Researcher: The target is a heme-binding protein from Aeromonadaceae: MTVAAACQTTVELASQDGGQPVCLAAVDASGALIYLYRMDGAPERLIAIALGKAYTAARMGVPTAMFRQRLLKEQLSLADFLDDKFTSLPGGLPLFEGERLIGAVGVSGRTLEDDVVLCQRFAERIRTRE

The starting nanobody, numbered sequentially along its chain, is: EVQLVESGGGLVQPGGSLRLSCAASGFDFENYNLSWVRQAPGKGLEWVAVIFAFVNHTDYVDSVKGRFTISRDNAKKSLYLQMNSLRAEDTAVYYCARGRNFFDPKDPSGLDVRGQGTLVTVSS

Modelled complex:
């Protein structure tokens, strides 16, 4: 399924579940933007957050929630990584084909829990071949 | 080195209950989504339930919703499946599985299944 189609399916879920509107981002393996969608009513500030989540997941090759746990466990800060585009906010997921990183996705606009769940749904739809 | 060891299976009558356990070692347990999958005699693997690593979220295949409860204890590196109101069609070998960063509930081939499983037989 294409990124745009996967995004629209995820937006349909998000528009019908009674939660707040979100912003969704997809990037390639280098962290370069492929697709961004901001739902009507989602504040503009969510754009940078969704992009940062996707970017970080691509650059680090792990979910941003896992990156956050690493920072806490090893007593590191984001500044230690020398990239001011990084975020440790949960809601970013890398995409793999086998062991090869092919990109990442990010979701912003809800609770940390909801962002992670929606991000998982978005990633699943990209992963699924129709 | 990564080990997933299932236990708690057995013979039970329809309507009965069982609690399955999965003891994990050799990886950072708390960082993984975890699933139960099952294989009925002569059938392929079926995904049953998932519990997420970093958020308080679970999901189930429709046939077990309301009857099964997945849970985890990160301190004990253990995954559980509470099975209530068991039916004959629940008869299967049950495996725990470690998830990757993304998950497709209808395709268990992306899940890391390593143990021998635990047999659940629901029969009069």
């Amino acid at each position: 399924m294409t990124v745009a189609a996967a995004c629209q399916t995820t937006v349909e879920l998000a528009s019908q579940d009674g939660g707040q509107p979100v912003c969704l981002a997809a990037v390639d393996a280098s962290g370069a933007l492929i697709y961004l969608y901001r739902m009507d009513g989602a504040p503009e500030r969510l754009i940078a957050i969704a992009l940062g989540k996707a970017y970080t997941a691509a650059r680090m090759g792990v979910p941003t929630a896992m990156f956050r746990q690493r920072l806490l466990k090893e007593q590191l800060s984001l500044a230690d990584f020398l990239d001011d585009k990084f975020t440790s906010l949960p809601g970013g997921l890398p995409l793999f084909e086998g062991e090869r990183l092919i990109g990442a996705v990010g979701v912003s606009g809800r609770t940390l829990e909801d962002d992670v769940v929606l991000c998982q749904r978005f990633a699943e739809r990209i992963r699924t071949r129709e | 080195e990564v080990q997933l060891v299932e236990s708690g299976g057995g013979l039970v009558q329809p309507g009965g209950s069982l609690r399955l356990s999965c003891a994990a070692s050799g990886f950072d347990f708390e960082n993984y989504n975890l699933s139960w999958v099952r294989q009925a005699p002569g059938k392929g693997l079926e995904w049953v339930a998932v519990i997420f690593a970093f958020v308080n979220h679970t999901d189930y295949v429709d046939s077990v919703k309301g009857r099964f409860t997945i849970s985890r204890d990160n301190a004990k590196k253990s995954l559980y499946l509470q099975m209530n109101s068991l039916r004959a069609e629940d008869t299967a070998v049950y495996y725990c599985a470690r998830g990757r960063n993304f998950f497709d509930p209808k395709d268990p081939s992306g899940l890391d299944v390593r143990g021998q499983g635990t047999l659940v037989t629901v029969s009069s």

Modeller: All structures and binding outcomes here are computed predictions, not experimental measurements.

Researcher: The first design changes the binder's F to Y at position 54, in CDR2, and F to W at position 102, in CDR3. F54 rests against target A65, M66 and Q69, and F102 against target F96 and R127. Would dropping this design mean missing a better binder?

Modeller: No, predicted binding declines. The variant has no reliable placement on the target, and this design alone cannot say which mutation is responsible.

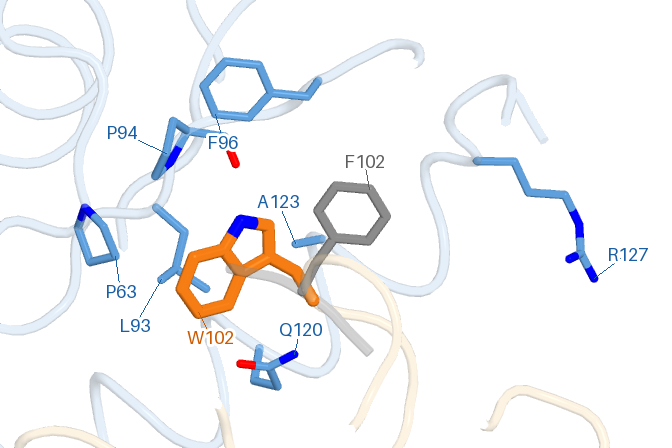
F to W at position 102, with the old side chain gray, the new one orange and target residues, including F96 and R127, blue. Each close-up shows one of several predicted models, with close polar atoms joined by dashes; the discussion ignores those that don't recur across predictions.

Researcher: Take F to Y at position 54 alone, facing target A65, M66 and Q69. Is that a poorer binder than the starting design?

Modeller: Yes, it is predicted to be poorer, again with an uncertain pose. Tyrosine adds only a hydroxyl, so this helical patch may lack the room or a hydrogen-bond partner for it. The starting design stays.

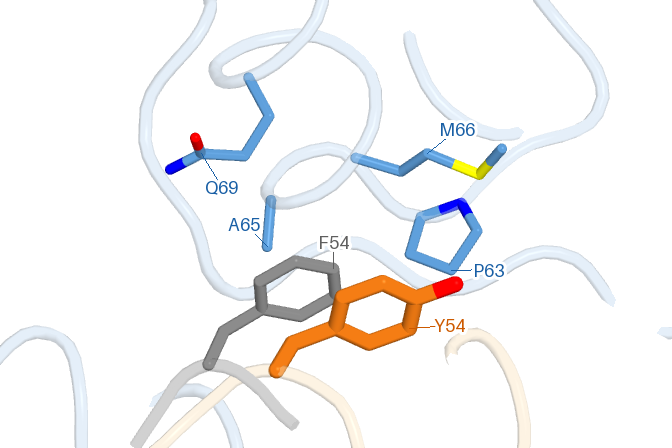
F to Y at position 54, with target P63, A65, M66 and Q69.

Researcher: Now pair F to W at position 102 with F to Q at position 103. F102 contacts target F96 and R127, while F103 only grazes target Q120 and E124. Is this worse at binding than the start?

Modeller: No, it is predicted to be better, and both mutations carry forward. The pose shifts. W102 lies against target V62, P63, M66 and F96, and its backbone hydrogen-bonds to target Q120. Q103 meets target L95 and R127 and hydrogen-bonds to the backbone of F96. The larger ring plausibly bridges nonpolar patches while glutamine adds a polar anchor, but neither can take the credit alone.

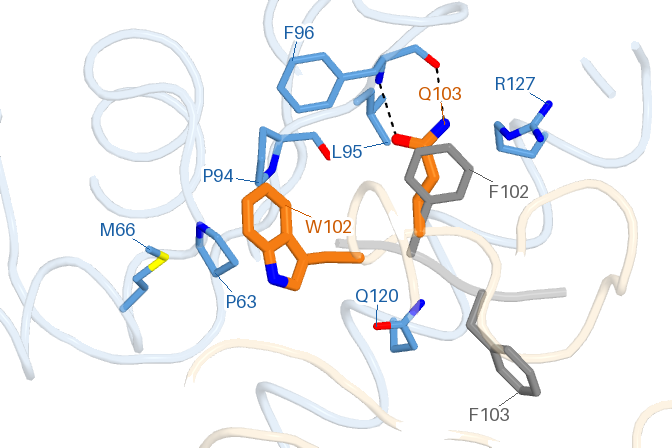
F to W at position 102 and F to Q at position 103, with target P63, M66, L95, F96, Q120 and R127.

Researcher: F to I at position 54 replaces the ring beside target A65, M66 and Q69. Does it gain or lose affinity compared with the best design so far?

Modeller: It loses a great deal of predicted affinity, and no dependable pose emerges. Isoleucine is hydrophobic too, but it is shorter and branches near the backbone, so it probably cannot cover the surface as a flat ring does.

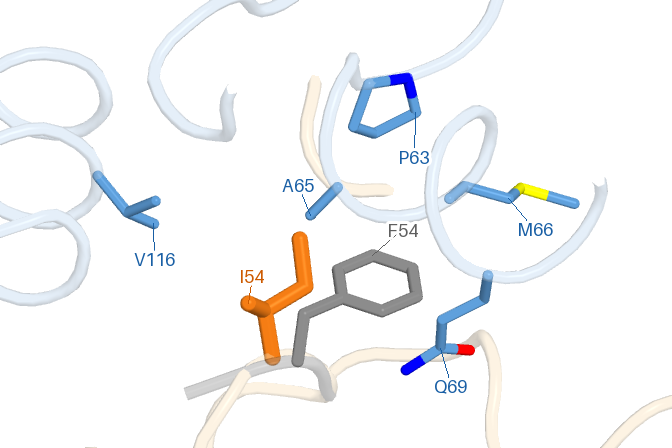
F to I at position 54, laid onto the earlier design's pose, with target A65, M66 and Q69.

Researcher: Consider W to S at position 102, where tryptophan spans target V62, P63, M66 and F96. Would one anticipate weaker binding than with the best design so far?

Modeller: Yes, far weaker binding is expected, and the binder cannot be placed with confidence. Serine's small polar side chain would presumably leave that nonpolar surface uncovered.

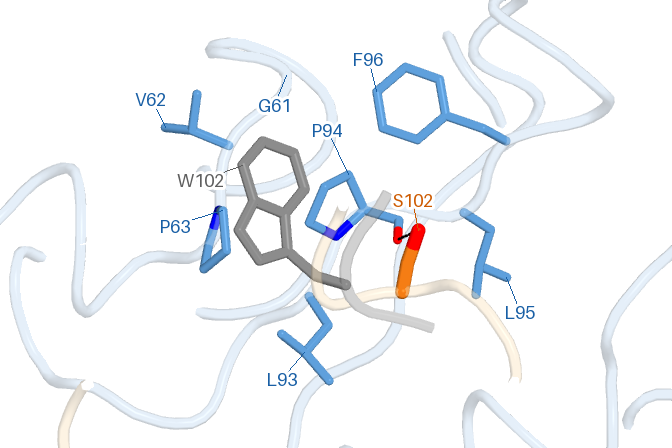
W to S at position 102, with target V62, P63, P94 and F96.

Researcher: In CDR3, D104 only brushes target Q120 and R127. How does D to W at position 104 alter recognition?

Modeller: Predicted recognition improves over the best design so far, so the mutation is kept. W104 leans on target R121, and its backbone hydrogen-bonds to target Q120. Aromatic rings pair well with arginine, which may explain the gain. The hydrogen bond uses the main chain, so tryptophan could help it only indirectly, perhaps by positioning the loop.

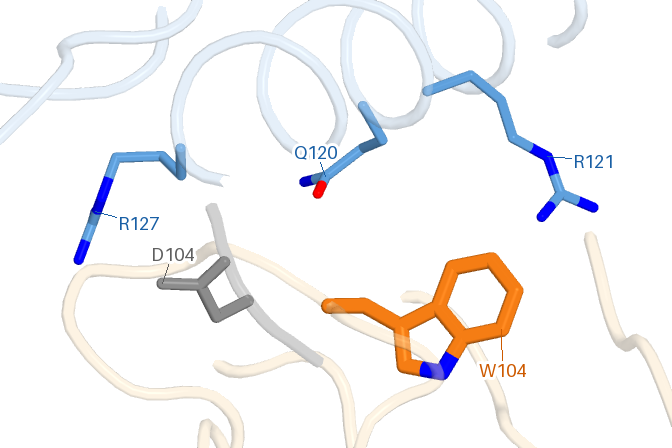
D to W at position 104, with target Q120, R121 and R127.

Researcher: Next is W to Q at position 102. The tryptophan now touches target P94 as well as V62, P63, M66 and F96, and keeps its backbone bond to Q120. If I set this variant aside, do I miss a better binder?

Modeller: No, modelled binding falls below the best design so far. Q102 still reaches target P63 and M66 but loses the rest, including the hydrogen bond. Glutamine seems long enough to reach the patch but too narrow to span it.

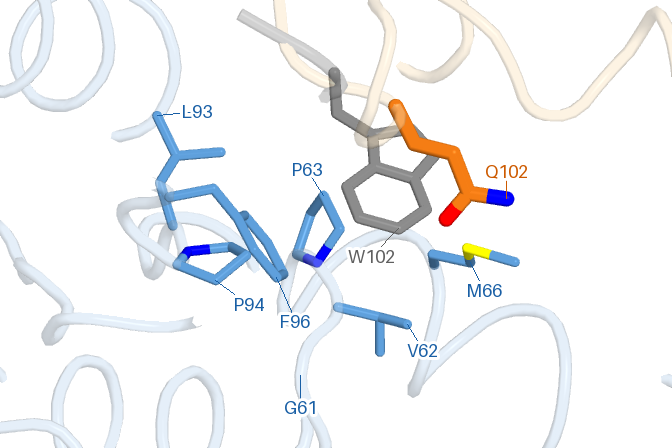
W to Q at position 102, with target V62, P63, M66, P94 and F96.

Researcher: With W to L at position 102, replacing the same broad contact, is the binder poorer than the best design so far?

Modeller: Yes, far poorer in the prediction. L102 retains only target M66. Leucine is more hydrophobic than glutamine yet suffers a larger drop, which suggests that reach and shape matter here beyond simple greasiness.

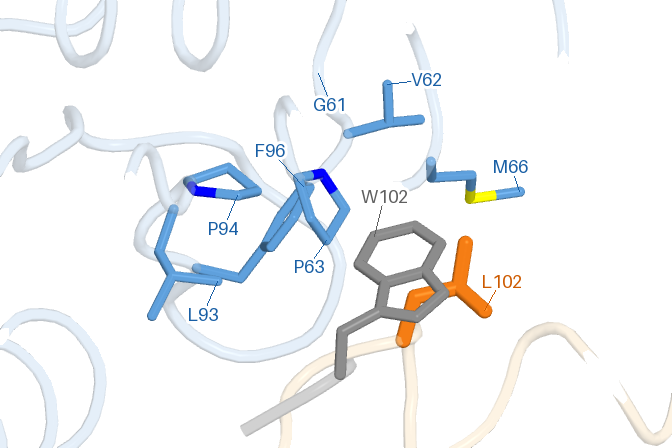
W to L at position 102, with target P63, M66, P94 and F96.

Researcher: In CDR2, take V to K at position 55 with N to D at position 56. V55 sits against target E113 and V116, and N56 just skims E113. Does this bind worse than the best design so far?

Modeller: Yes, computed binding is much worse, with no trustworthy pose. Lysine may disrupt valine's compact contact, and aspartate may repel target E113, but this pair does not separate those possibilities.

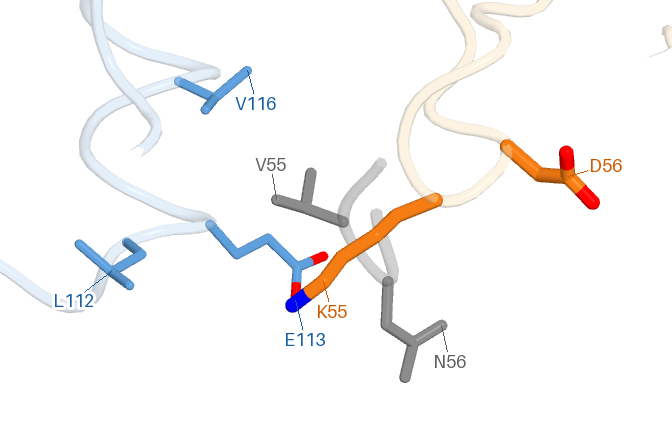
V to K at position 55 and N to D at position 56, with target L112, E113 and V116.

Researcher: F to M at position 54 puts a flexible chain where the ring meets target A65, M66 and Q69. Is affinity gained or lost against the best design so far?

Modeller: Predicted affinity drops. M54 touches the same target residues, though binder F52 loses its contact with target V116. Methionine can probably mould itself to the patch without matching the rigid, flat face of phenylalanine.

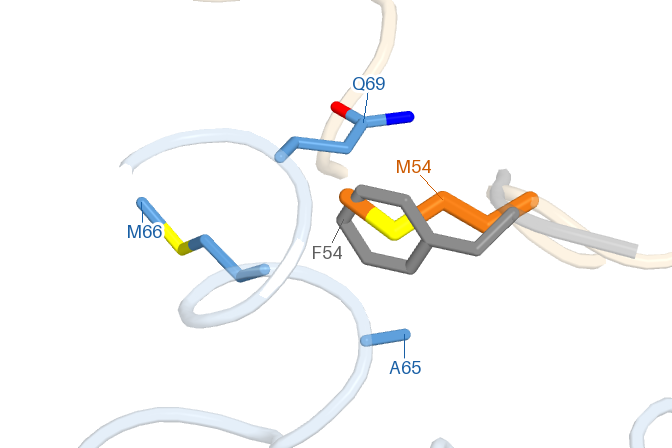
F to M at position 54, with target A65, M66 and Q69.

Researcher: And F to N at position 54, at that same target patch? Should one expect it to bind less well than the best design so far?

Modeller: Yes, much weaker binding is expected, and the pose is unresolved. A short polar amide is costly to take out of water and likely makes a poor partner for target A65 and M66.

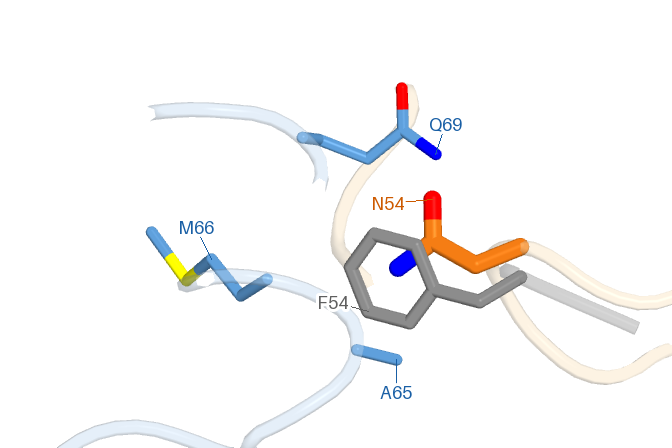
F to N at position 54, laid onto the earlier design's pose, with target A65, M66 and Q69.

Researcher: Combine W to L at position 102 with Q to E at position 103. W102 covers the target patch around P63 and F96, while Q103 now rests on target R127 and hydrogen-bonds to it. How does recognition change?

Modeller: Modelled recognition is far worse than for the best design so far. E103 forms a salt bridge with target R127, but L102 hardly reaches target V62, P63 and M66. Leucine alone already causes a large loss, and the new charge pair apparently cannot make up for it.

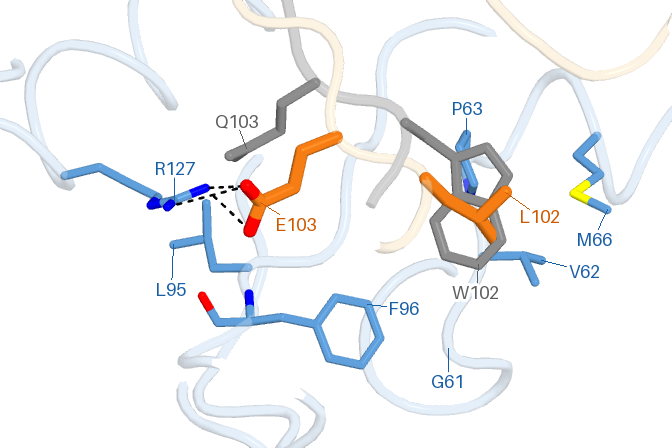
W to L at position 102 and Q to E at position 103, with target V62, P63, M66, F96 and R127.

Researcher: Another design has F to W at position 54 and D to W at position 59, both in CDR2. F54 contacts target A65, M66 and Q69, and D59 forms a salt bridge with target R121. Would discarding it cost me a better binder?

Modeller: No, predicted binding falls far below the best design so far, with no convincing placement. Tryptophan may be too bulky at 54, and it removes the charge needed for the salt bridge at 59. Either or both could be responsible.

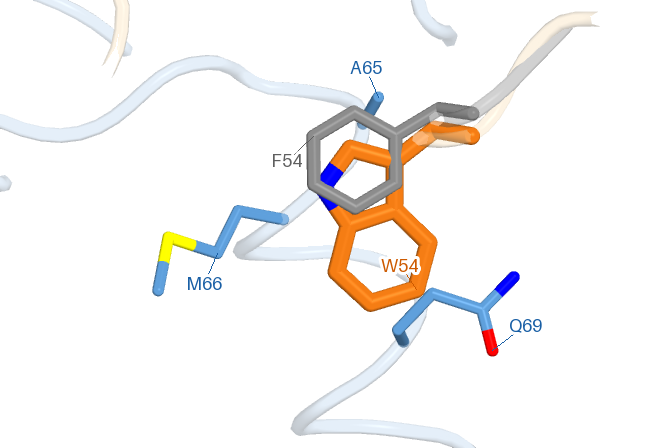
F to W at position 54, with target A65, M66 and Q69.

Researcher: Take N to Y at position 31, in CDR1, with Q to S at position 103. N31 touches target M66, and Q103 hydrogen-bonds to target R127. Is this a poorer binder than the best design so far?

Modeller: Yes, it is predicted to be poorer. Y31 reaches target Q69 as well as M66, but S103 loses target R127 and only grazes Q120. Serine's short reach is a plausible cause, although an effect of the tyrosine cannot be excluded.

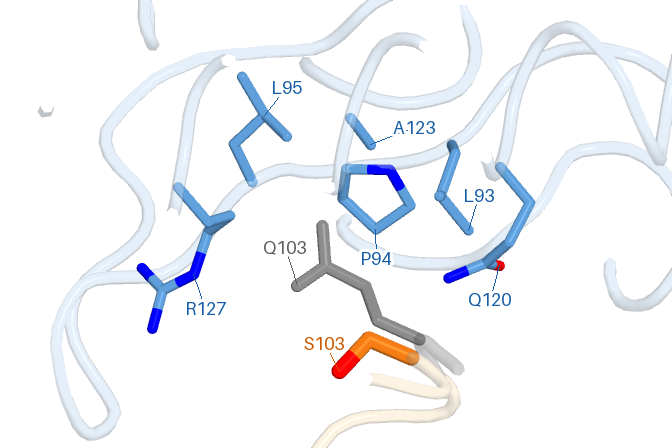
Q to S at position 103, with target L95, Q120 and R127.

Researcher: In CDR3, P105 lies against target E124. With P to T at position 105, is binding worse than for the best design so far?

Modeller: No, predicted binding is better, and the mutation carries forward. T105 hydrogen-bonds to target E124 and R127 and nestles against R127, though binder F52 loses target V116. Threonine offers hydrogen-bonding groups that proline lacks, which likely suits this charged stretch of helix.

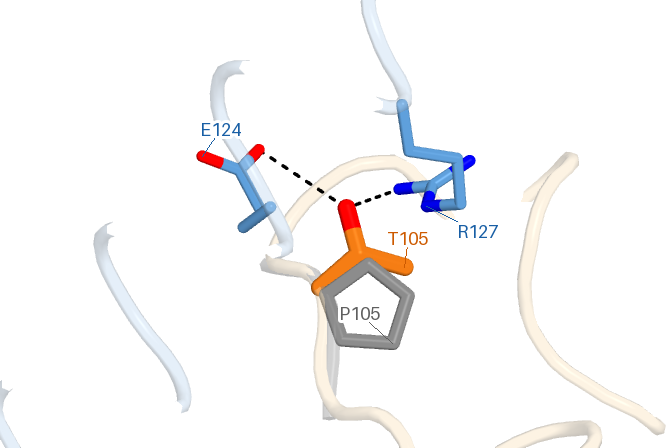
P to T at position 105, with target E124 and R127.

Researcher: Now N to D at position 33, in CDR1, comes with G to L at position 110, in CDR3. N33 has only faint contact with target Q120, and G110 with target R127. Does affinity rise or fall against the best design so far?

Modeller: Computed affinity falls sharply. D33 gains a hydrogen bond to target Q120, and L110 remains marginal. Elsewhere, binder W102 loses target P94, and binder T105 loses its bond to target E124. One or both mutations may unsettle CDR3, though these contacts do not fully explain so large a drop.

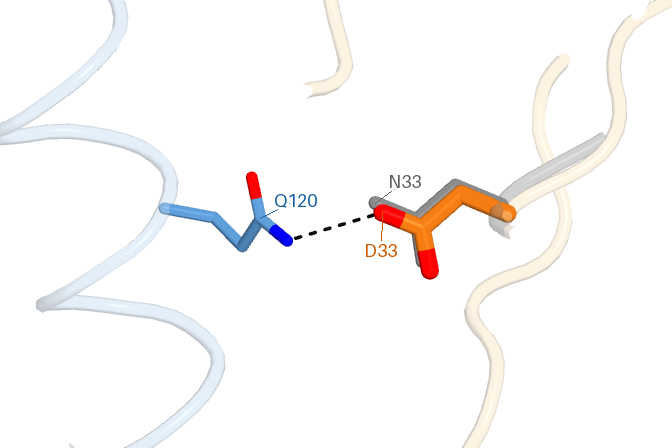
N to D at position 33, with target Q120.

Researcher: What about V to K at position 55 alone, where valine meets target E113 and V116? Would one anticipate weaker binding than with the best design so far?

Modeller: Yes, far weaker binding is predicted, without a reliable pose. Lysine might look like a partner for target E113, but the site seems to need a compact nonpolar group against V116. This mutation could account for the earlier paired loss by itself.

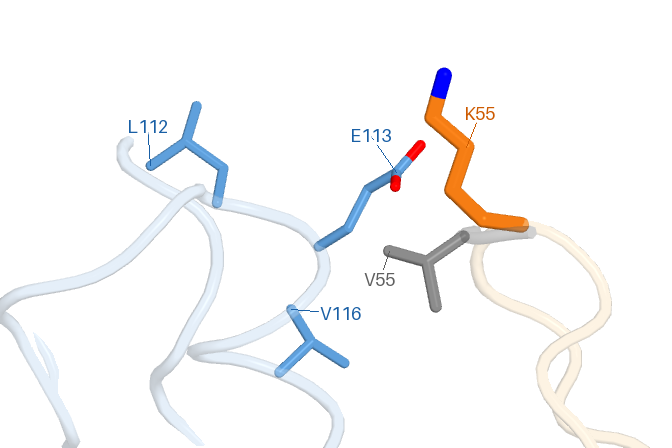
V to K at position 55, with target L112, E113 and V116.

Researcher: How does N to K at position 56, where asparagine scarcely reaches target E113, alter recognition?

Modeller: Predicted recognition is about the same as for the best design so far, so the mutation is not kept. K56 also just brushes target E113, while binder W104 picks up contact with target E124. Position 56 probably lies too near the rim for a positive charge to help.

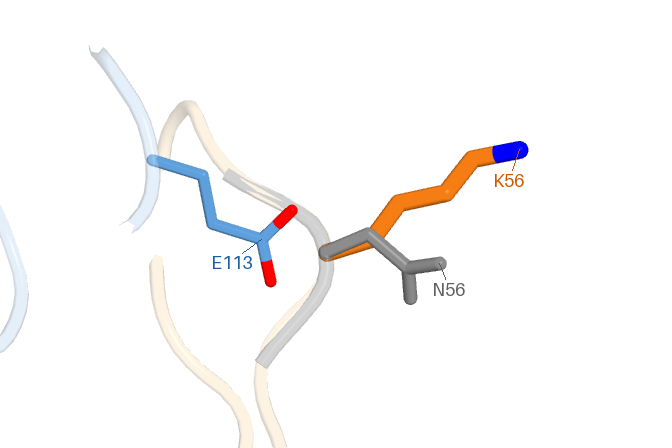
N to K at position 56, with target E113.

Researcher: Which design is best overall?

Modeller: The one with F to W at position 102, F to Q at position 103, D to W at position 104 and P to T at position 105. It is predicted to bind far better than the start, with moderate confidence in its interface.

Its sequence is: EVQLVESGGGLVQPGGSLRLSCAASGFDFENYNLSWVRQAPGKGLEWVAVIFAFVNHTDYVDSVKGRFTISRDNAKKSLYLQMNSLRAEDTAVYYCARGRNWQWTKDPSGLDVRGQGTLVTVSS

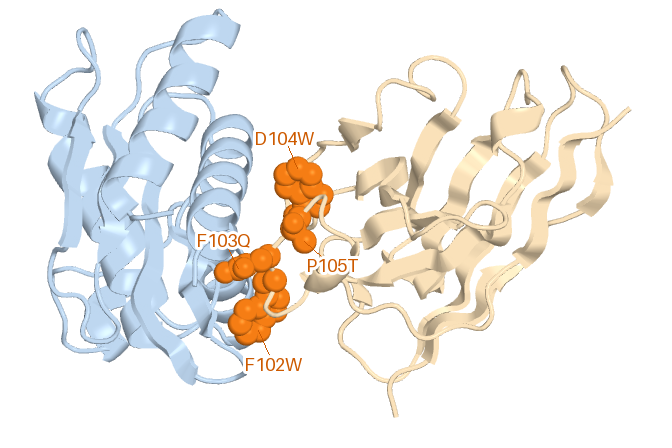
The whole final complex, with the target pale blue, the binder pale orange and side chains that differ from the start as orange spheres.

Researcher: What does this target want from a binder?

Modeller: The predictions favor aromatic anchors of particular shapes: phenylalanine at binder position 54 against target P63, A65, M66 and Q69, and tryptophan at 102 across target V62, P63, M66, P94 and F96.

Along the target helix from E113 to R127, they favor compact valine at binder position 55, tryptophan at 104 beside target R121, and threonine at 105 bonding to target E124 and R127. Binder F52 and H57 also cover target V117, and binder D59 pairs with target R121, though no design isolates their contributions. Glutamine at 103 is retained, but it changes only alongside other mutations and is not a main contact in the final model.

They disfavor smaller or more polar replacements at 54 and 102, aliphatic substitutes for those rings, and lysine at 55. A new salt bridge or hydrogen bond is no assurance of better predicted binding when the aromatic packing weakens with it.